# Tuning an antibody Fv against a YjgF-like protein

The target is a YjgF-like protein from leotiomyceta: MSGKKVPVLTQDAPVPMPILSQGIVYKGVVYVSGSLGIIPSTGKFVDGTVADRTDQIFRSISAILKTAGSSLNSLIKVNIFLTNMSEFSTMNEAYAKNMPSGVMPVRTCVAVKGLPFGSDVEIECMAALE

The starting Fv: VH: QVQLQESGPGLVAPSQSLSITCTVSGFSLITWPVNWVRQPPGKGLEWLGMIWEGGITYYNSALKSRLSISKDNSKSQVFLKMNSLHTDDTARYYCARQGLYSMDYWGQGTTLTVSS VL: DIVLTQSPASLSASVGETVTITCRASGNIEKALAWYQQKQGKSPQLLVYYASNLEDGVPSRFSGSGSGTQYSLKINSLQPEDFGSYYCQHSYYLPLTFGGGTKLEIK

Folding the sequences together gives this model.
Amino acid sequence: MSGKKVPVLTQDAPVPMPILSQGIVYKGVVYVSGSLGIIPSTGKFVDGTVADRTDQIFRSISAILKTAGSSLNSLIKVNIFLTNMSEFSTMNEAYAKNMPSGVMPVRTCVAVKGLPFGSDVEIECMAALE
Amino acid sequence: QVQLQESGPGLVAPSQSLSITCTVSGFSLITWPVNWVRQPPGKGLEWLGMIWEGGITYYNSALKSRLSISKDNSKSQVFLKMNSLHTDDTARYYCARQGLYSMDYWGQGTTLTVSS
Amino acid sequence: DIVLTQSPASLSASVGETVTITCRASGNIEKALAWYQQKQGKSPQLLVYYASNLEDGVPSRFSGSGSGTQYSLKINSLQPEDFGSYYCQHSYYLPLTFGGGTKLEIK
Repeated sequence: MSGKKVPVLTQDAPVPMPILSQGIVYKGVVYVSGSLGIIPSTGKFVDGTVADRTDQIFRSISAILKTAGSSLNSLIKVNIFLTNMSEFSTMNEAYAKNMPSGVMPVRTCVAVKGLPFGSDVEIECMAALE
Repeated sequence: QVQLQESGPGLVAPSQSLSITCTVSGFSLITWPVNWVRQPPGKGLEWLGMIWEGGITYYNSALKSRLSISKDNSKSQVFLKMNSLHTDDTARYYCARQGLYSMDYWGQGTTLTVSS
Repeated sequence: DIVLTQSPASLSASVGETVTITCRASGNIEKALAWYQQKQGKSPQLLVYYASNLEDGVPSRFSGSGSGTQYSLKINSLQPEDFGSYYCQHSYYLPLTFGGGTKLEIK
């Protein structure tokens, strides 16, 4: 079965770096690039804690999903990358607030040595089209 | 404190090769891309290429056949090599850190003169 | 490739005047545009990123604006130290490109 990948672009999420797309729709699934806690209107990282950056990440993911014809309610898989696992609990507070009330997505959270531009959290995901 | 510093040969004969080293401090090459930019005397800025985290490189298409960018993360160094030099390659060469939407820190630059 | 067309190419103005430099992109660059100042004999210095964010330490008389394909840098109440060249640059597509530059001379 041949399929054509379709890029997703919205002004309500951070402008993507030139070597990636915000999202790709392929065969009924939306693949969302690893998102950083950047405010779309200013291009700056959200001040504060990893929780504040996580909230912004989910606002950005939600915008990308909505543009593609999906939503946070249709999340399938969420991958979370932290530079410090001591921040897991704080990140998880924001994560939980952004999750749907229904079926939860599958999840992985790991620590990494570093993230782009010195970020402390990055989240990628996949969601079903609605 | 973020710093970048270029070092190069200064004077090179035509047809030879250029090698310039950018030594960085105050940030990690693992998580920050670095650009190379040149400026011929009295002229504007010309982007030469960049190296992203993970080592992926991109180049100015007009110069791609002559350019090579590499890095050594452990030494905090980025390398620019250019082959088959011509007098038109005379310029000041800069390395600059790539931020989210800008080149936020620049080295002082190093001058290359290509002359017989 | 995105071509950035700066205008004017050169500009003379008196201390205290307000000047505007424009940068037109050949395609939408979604505010991924920066402005640099280069004083004679020095490295470029970032002034504005993401079209309108003023870099720390840059005087408030500088401001950037624009979206889509049209961008501008405004300098209010021009000072003698503002002499130099100004470049726009985008980071939306590869290759990254600079505008041709604007040389600002103080009368």

All structures and binding effects described here are computed predictions, and nothing has been measured. HC and LC mark the antibody's heavy and light chains, and residues without a prefix belong to the target. Numbering is sequential along each chain and follows no antibody scheme.

The site is built from three stretches of target loop. Gly114, Leu115 and Phe117 face CDR-H1. The largely apolar run from Val15 to Ile19 is shared between the two chains. The loop from Ile38 to Phe45 lies against CDR-H3 and the region around CDR-L2. The starting Fv is our first running best.

## Trial 1

HC Thr31Gln with LC Leu94Arg leaves the modelled interaction about unchanged, and neither is kept. The glutamine trades packing against Leu115 for a hydrogen bond to its backbone. The arginine similarly gives up apolar contact with Pro18 and Ile19 and bonds to the Pro18 backbone. HC Glu53 also settles against Pro116. These gains and losses may simply cancel.

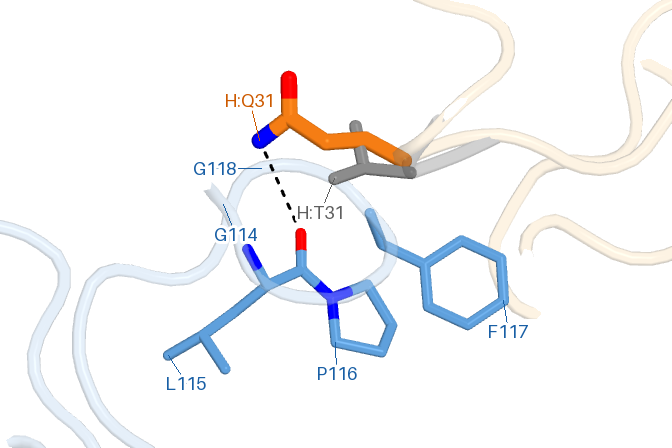
HC Thr31Gln beside Gly114, Leu115 and Phe117, with the old side chain gray, the new one orange and target residues blue. In every panel, a dashed line is a polar contact in that particular model; some don't hold up in repeat predictions, and the text doesn't count them.

## Trial 2

Together, HC Trp32Phe and HC Tyr58Asp are predicted to stabilize the complex, and both enter the running best. The phenylalanine lies against Phe117 as the tryptophan did, while the aspartate loses most of the tyrosine's contact with Ile19. The smaller ring may fit more comfortably, but the contacts neither explain the gain nor assign it to one mutation.

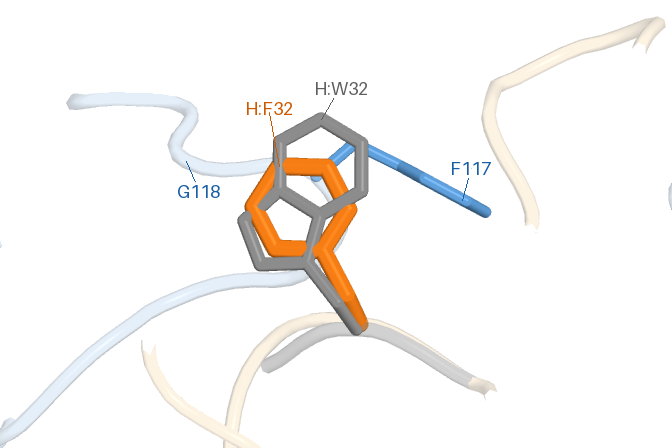
HC Trp32Phe next to Phe117 and Gly118.

## Trial 3

With HC Asp58Gln and HC Tyr101Ser, the modelled interaction gets far weaker, so both are dropped. This variant cannot be placed reliably on the target, which leaves only the old contacts to read. HC Asp58 only grazes Ile19, whereas HC Tyr101 rests against Val15 and Gly43 and hydrogen-bonds to the Val15 backbone. Losing the tyrosine is the likelier cause.

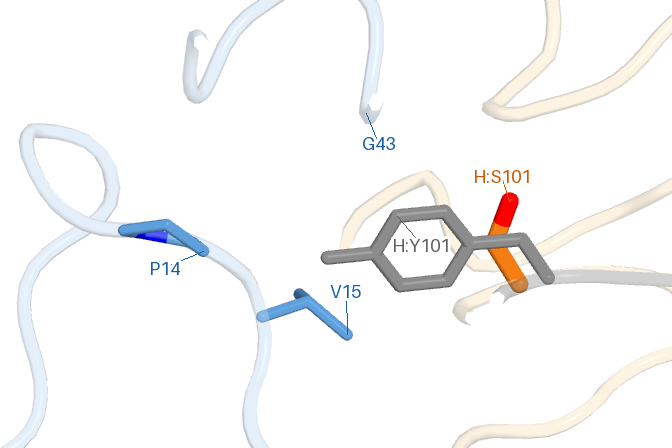
HC Tyr101Ser with Pro14, Val15 and Gly43.

## Trial 4

The pair HC Phe32Tyr and HC Tyr101Leu is predicted to destabilize the complex and is set aside. HC Tyr32 keeps its contact with Phe117 and adds a hydrogen bond to that residue's backbone. The leucine, however, hardly reaches Val15 or Gly43 and has no hydroxyl to offer. LC Tyr50 also loses its bond to the Pro40 backbone, and HC Leu100 exchanges Phe45 for Met17. These losses plausibly outweigh the new bond.

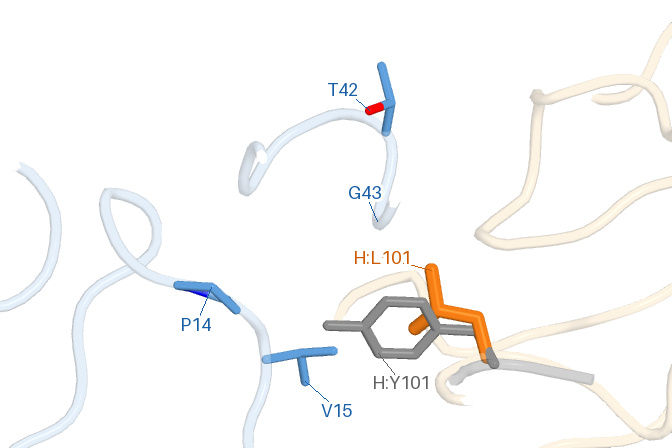
HC Tyr101Leu among Pro14, Val15, Thr42 and Gly43.

## Trial 5

Combining HC Thr31Met with HC Pro33Glu makes the modelled interaction much weaker, and the running best stands. No trustworthy arrangement of the complex emerges. Beforehand, HC Thr31 touches Gly114 and Leu115 and forms a main-chain hydrogen bond with Phe117, which HC Pro33 just brushes. Removing the proline could loosen the loop and put a charge beside that apolar ring, though the methionine may contribute too.

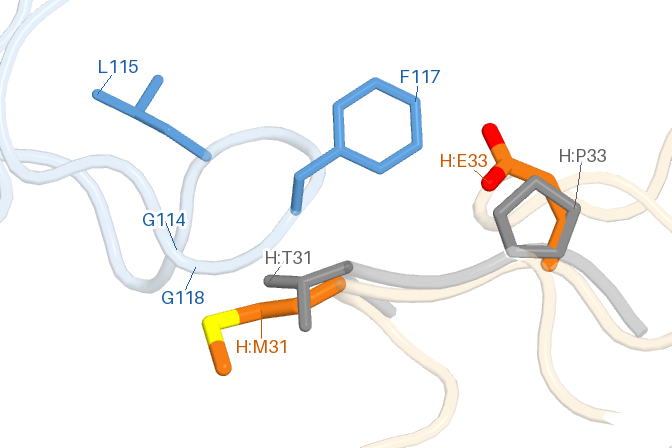
HC Thr31Met and HC Pro33Glu near Gly114, Leu115 and Phe117.

## Trial 6

HC Trp52Leu plus LC Leu94Phe is predicted to destabilize the complex, and neither goes forward. The broad indole spans Met17, Pro18 and Ile19, while leucine reaches only Ile19. LC Phe94 adds Ile19 to its Pro18 contact, but LC Tyr50 lets go of Pro40 and Thr42. Reduced coverage of the apolar stretch is a reasonable explanation, although either mutation could be responsible.

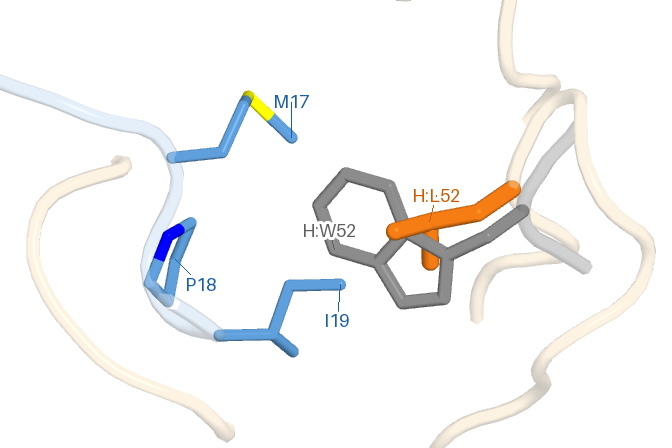
HC Trp52Leu alongside Met17, Pro18 and Ile19.

## Trial 7

HC Glu53Leu has no appreciable effect on predicted stability and is not adopted. Leucine rests on Pro116, which the glutamate only skims, so extra apolar contact here seems to be worth little.

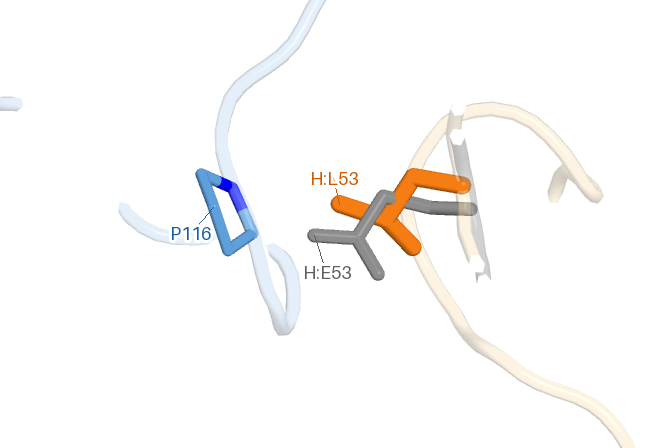
HC Glu53Leu beside Pro116.

## Trial 8

When LC Leu94Phe is made alone, the modelled interaction gets weaker, so leucine stays. The ring again touches both Pro18 and Ile19, but HC Trp52 loses Pro18. The two chains share this small surface, and a bulkier residue on one probably crowds its neighbour on the other.

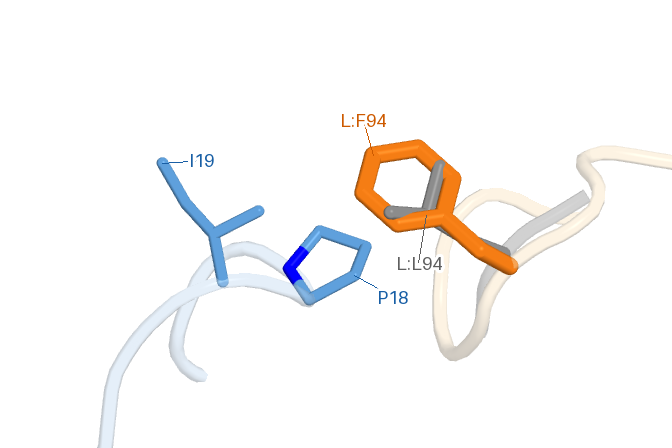
LC Leu94Phe with Pro18 and Ile19.

## Trial 9

HC Thr31Ser and LC Glu30Arg are jointly predicted to stabilize the complex, giving a new running best. Serine keeps the main-chain bond to Phe117 and replaces packing against Gly114 and Leu115 with a hydrogen bond to the Leu115 backbone. Arginine touches Val15 as glutamate did, with the charge reversed. Either mutation could help, but HC Gln31 also bonded to Leu115 in trial 1 without a net gain, so that bond is no guarantee.

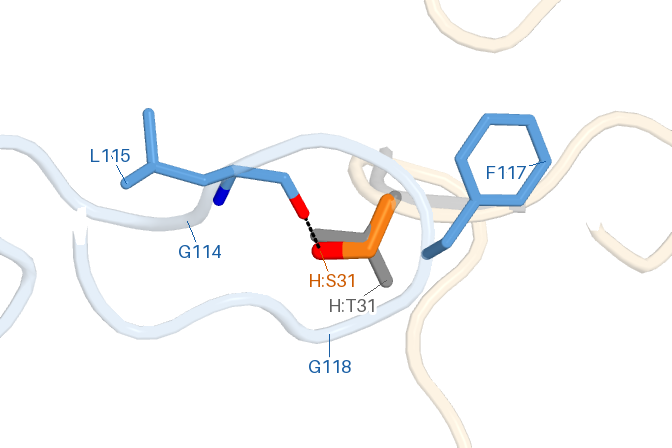
HC Thr31Ser near Gly114, Leu115 and Phe117.

## Trial 10

Introducing HC Ile30Gln and HC Tyr101Leu is predicted to destabilize the complex severely, and both are discarded. Glutamine loses the isoleucine's contact with Lys113 and finds no lasting partner. Leucine still touches Val15 but lacks the backbone hydrogen bond and the Gly43 contact. Elsewhere, HC Trp52 leaves Pro18, HC Leu100 leaves Phe45 and LC Tyr50 exchanges Gly43 for Ser41, suggesting that the pair loosens much of the interface.

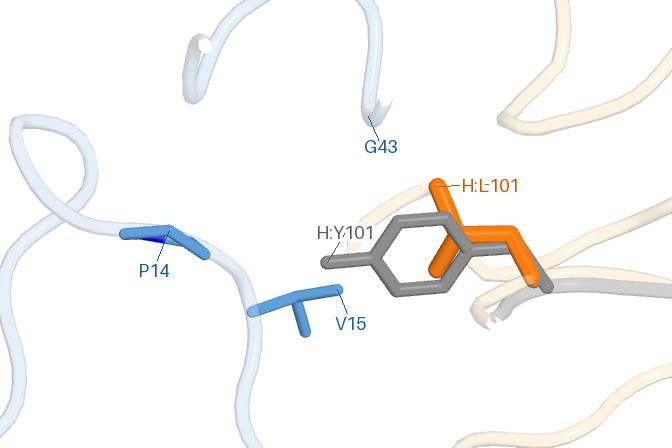
HC Tyr101Leu beside Pro14, Val15 and Gly43.

## Trial 11

After LC Arg30Ser and LC Tyr93Leu, the modelled interaction is about as strong as before, and the running best is unchanged. Serine largely withdraws from Val15, and either residue at LC 93 only brushes Pro18. The arginine thus looks dispensable, hinting that trial 9 owes more to HC Ser31 or to removing the glutamate.

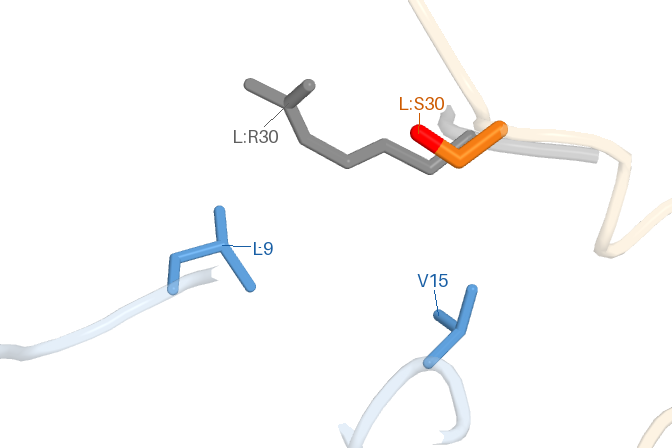
LC Arg30Ser with Leu9 and Val15.

## Trial 12

LC Ser91Tyr with LC Pro95Ile gives a far weaker modelled interaction and is rejected. The variant has no dependable binding geometry, and the old contacts say little: the serine scarcely meets Pro18, and the proline has no consistent target partner. Added bulk and the loss of a proline may distort CDR-L3.

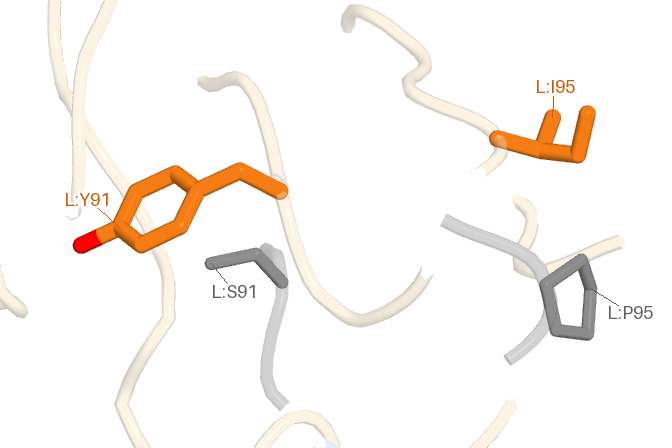
LC Ser91Tyr and LC Pro95Ile, with no target residue near enough to show.

## Trial 13

On its own, HC Ser102Tyr is predicted to destabilize the complex, so serine is retained. Neither side chain holds a contact with the target, leaving the result unexplained. An indirect effect on the shape of CDR-H3 is possible.

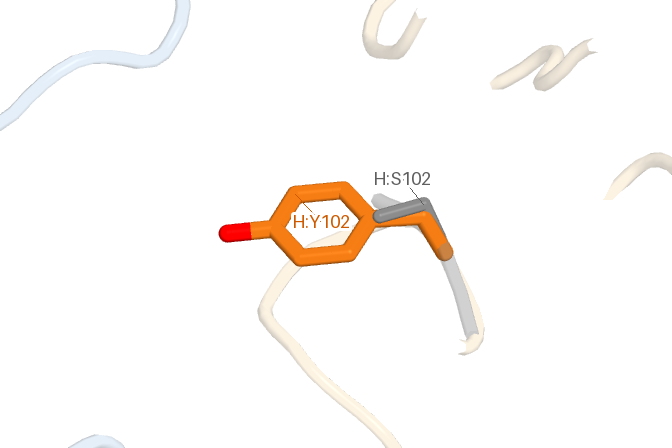
HC Ser102Tyr, with no target residue within drawing range.

## Trial 14

HC Phe32Leu makes the modelled interaction much weaker, and phenylalanine stays. Leucine still meets Phe117 but misses Gly118. HC Ser31 also loses its bond to Leu115, and HC Trp52 comes away from Pro18. Hydrophobicity alone seems insufficient here, and a flat ring may be what seats CDR-H1.

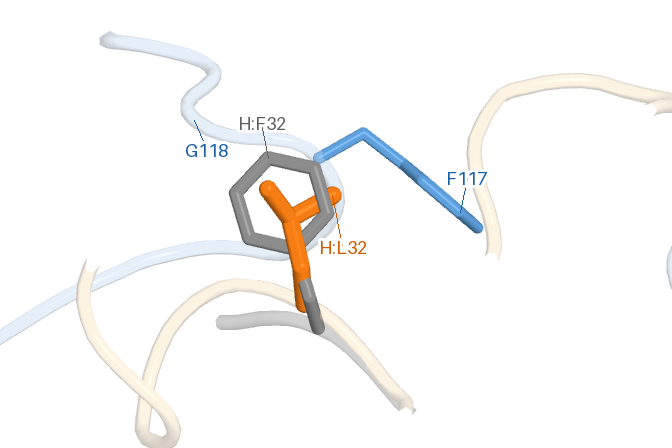
HC Phe32Leu beside Phe117 and Gly118.

## Trial 15

With HC Gly99Phe, the modelled interaction gets stronger, and the mutation joins the running best. Glycine offers Phe117 almost nothing, whereas the new ring lies against both Phe45 and Phe117 without costing other contacts. It probably fills vacant space and extends an aromatic cluster across two target loops.

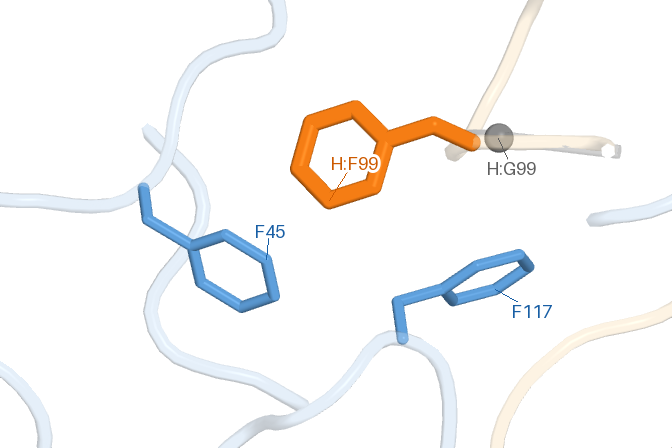
HC Gly99Phe with Phe45 and Phe117.

## Trial 16

HC Tyr101Asp is predicted to destabilize the complex greatly and is not kept. Aspartate still touches Val15 but loses the backbone hydrogen bond, along with Met17 and Gly43. The antibody shifts, and CDR-H1 gives up contacts with Leu115 and Gly118. New interactions, including a salt bridge from LC Asp56 to Lys44, do not compensate. This single mutation supports the suspicion from the earlier pairs that the site favors tyrosine's combination of ring and hydroxyl.

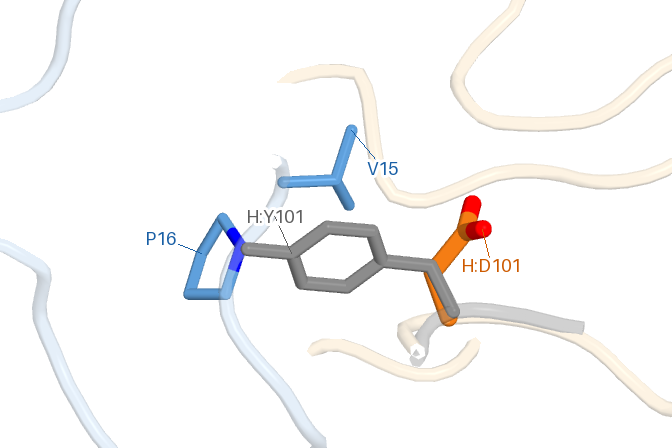
HC Tyr101Asp near Val15 and Pro16, with the old binder superimposed on the new pose.

## The overall best

The best design carries HC Thr31Ser, HC Trp32Phe, HC Tyr58Asp, HC Gly99Phe and LC Glu30Arg. Its modelled interaction is far stronger than that of the starting Fv, and its interface is predicted with confidence.

Its sequence: VH: QVQLQESGPGLVAPSQSLSITCTVSGFSLISFPVNWVRQPPGKGLEWLGMIWEGGITDYNSALKSRLSISKDNSKSQVFLKMNSLHTDDTARYYCARQFLYSMDYWGQGTTLTVSS VL: DIVLTQSPASLSASVGETVTITCRASGNIRKALAWYQQKQGKSPQLLVYYASNLEDGVPSRFSGSGSGTQYSLKINSLQPEDFGSYYCQHSYYLPLTFGGGTKLEIK

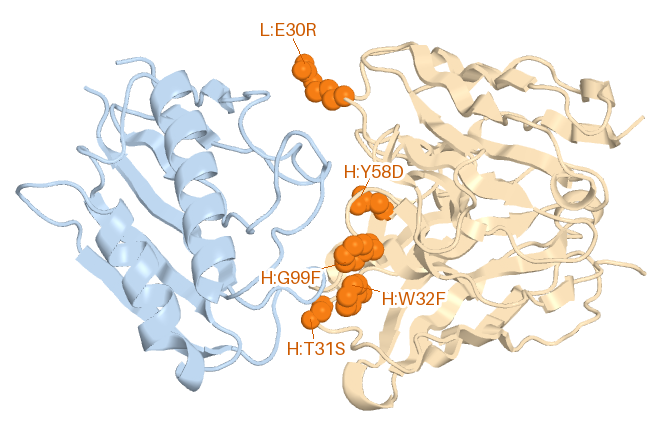
The whole final complex, with the target pale blue, the binder pale orange and side chains that differ from the start as orange spheres.

## What this target wants

The predictions favor an aromatic and apolar surround for Phe117: phenylalanine at HC 32, another at HC 99 that also reaches Phe45, and HC Pro33 and HC Leu100 alongside. A small polar residue at HC 31 suits the adjacent target backbone, although its benefit is never isolated.

Along Val15 to Ile19, they favor tyrosine at HC 101 for both packing and hydrogen bonding, leucine at LC 94, and probably the broad tryptophan at HC 52. LC Tyr50 and LC Asn53 bond to the backbone of Pro40 and Thr42, but replacements there are untested. HC 53 and LC 93 appear more tolerant, and LC 30 seems to accept serine in place of arginine.

The predictions argue against giving up the rings at HC 32 and HC 101 or adding bulk at LC 94 and HC 102. Replacing HC Pro33 or LC Pro95 also looks risky, on the evidence of paired mutations only. A larger side chain seems most useful where it reaches uncovered hydrophobic surface and leaves its neighbours' contacts intact.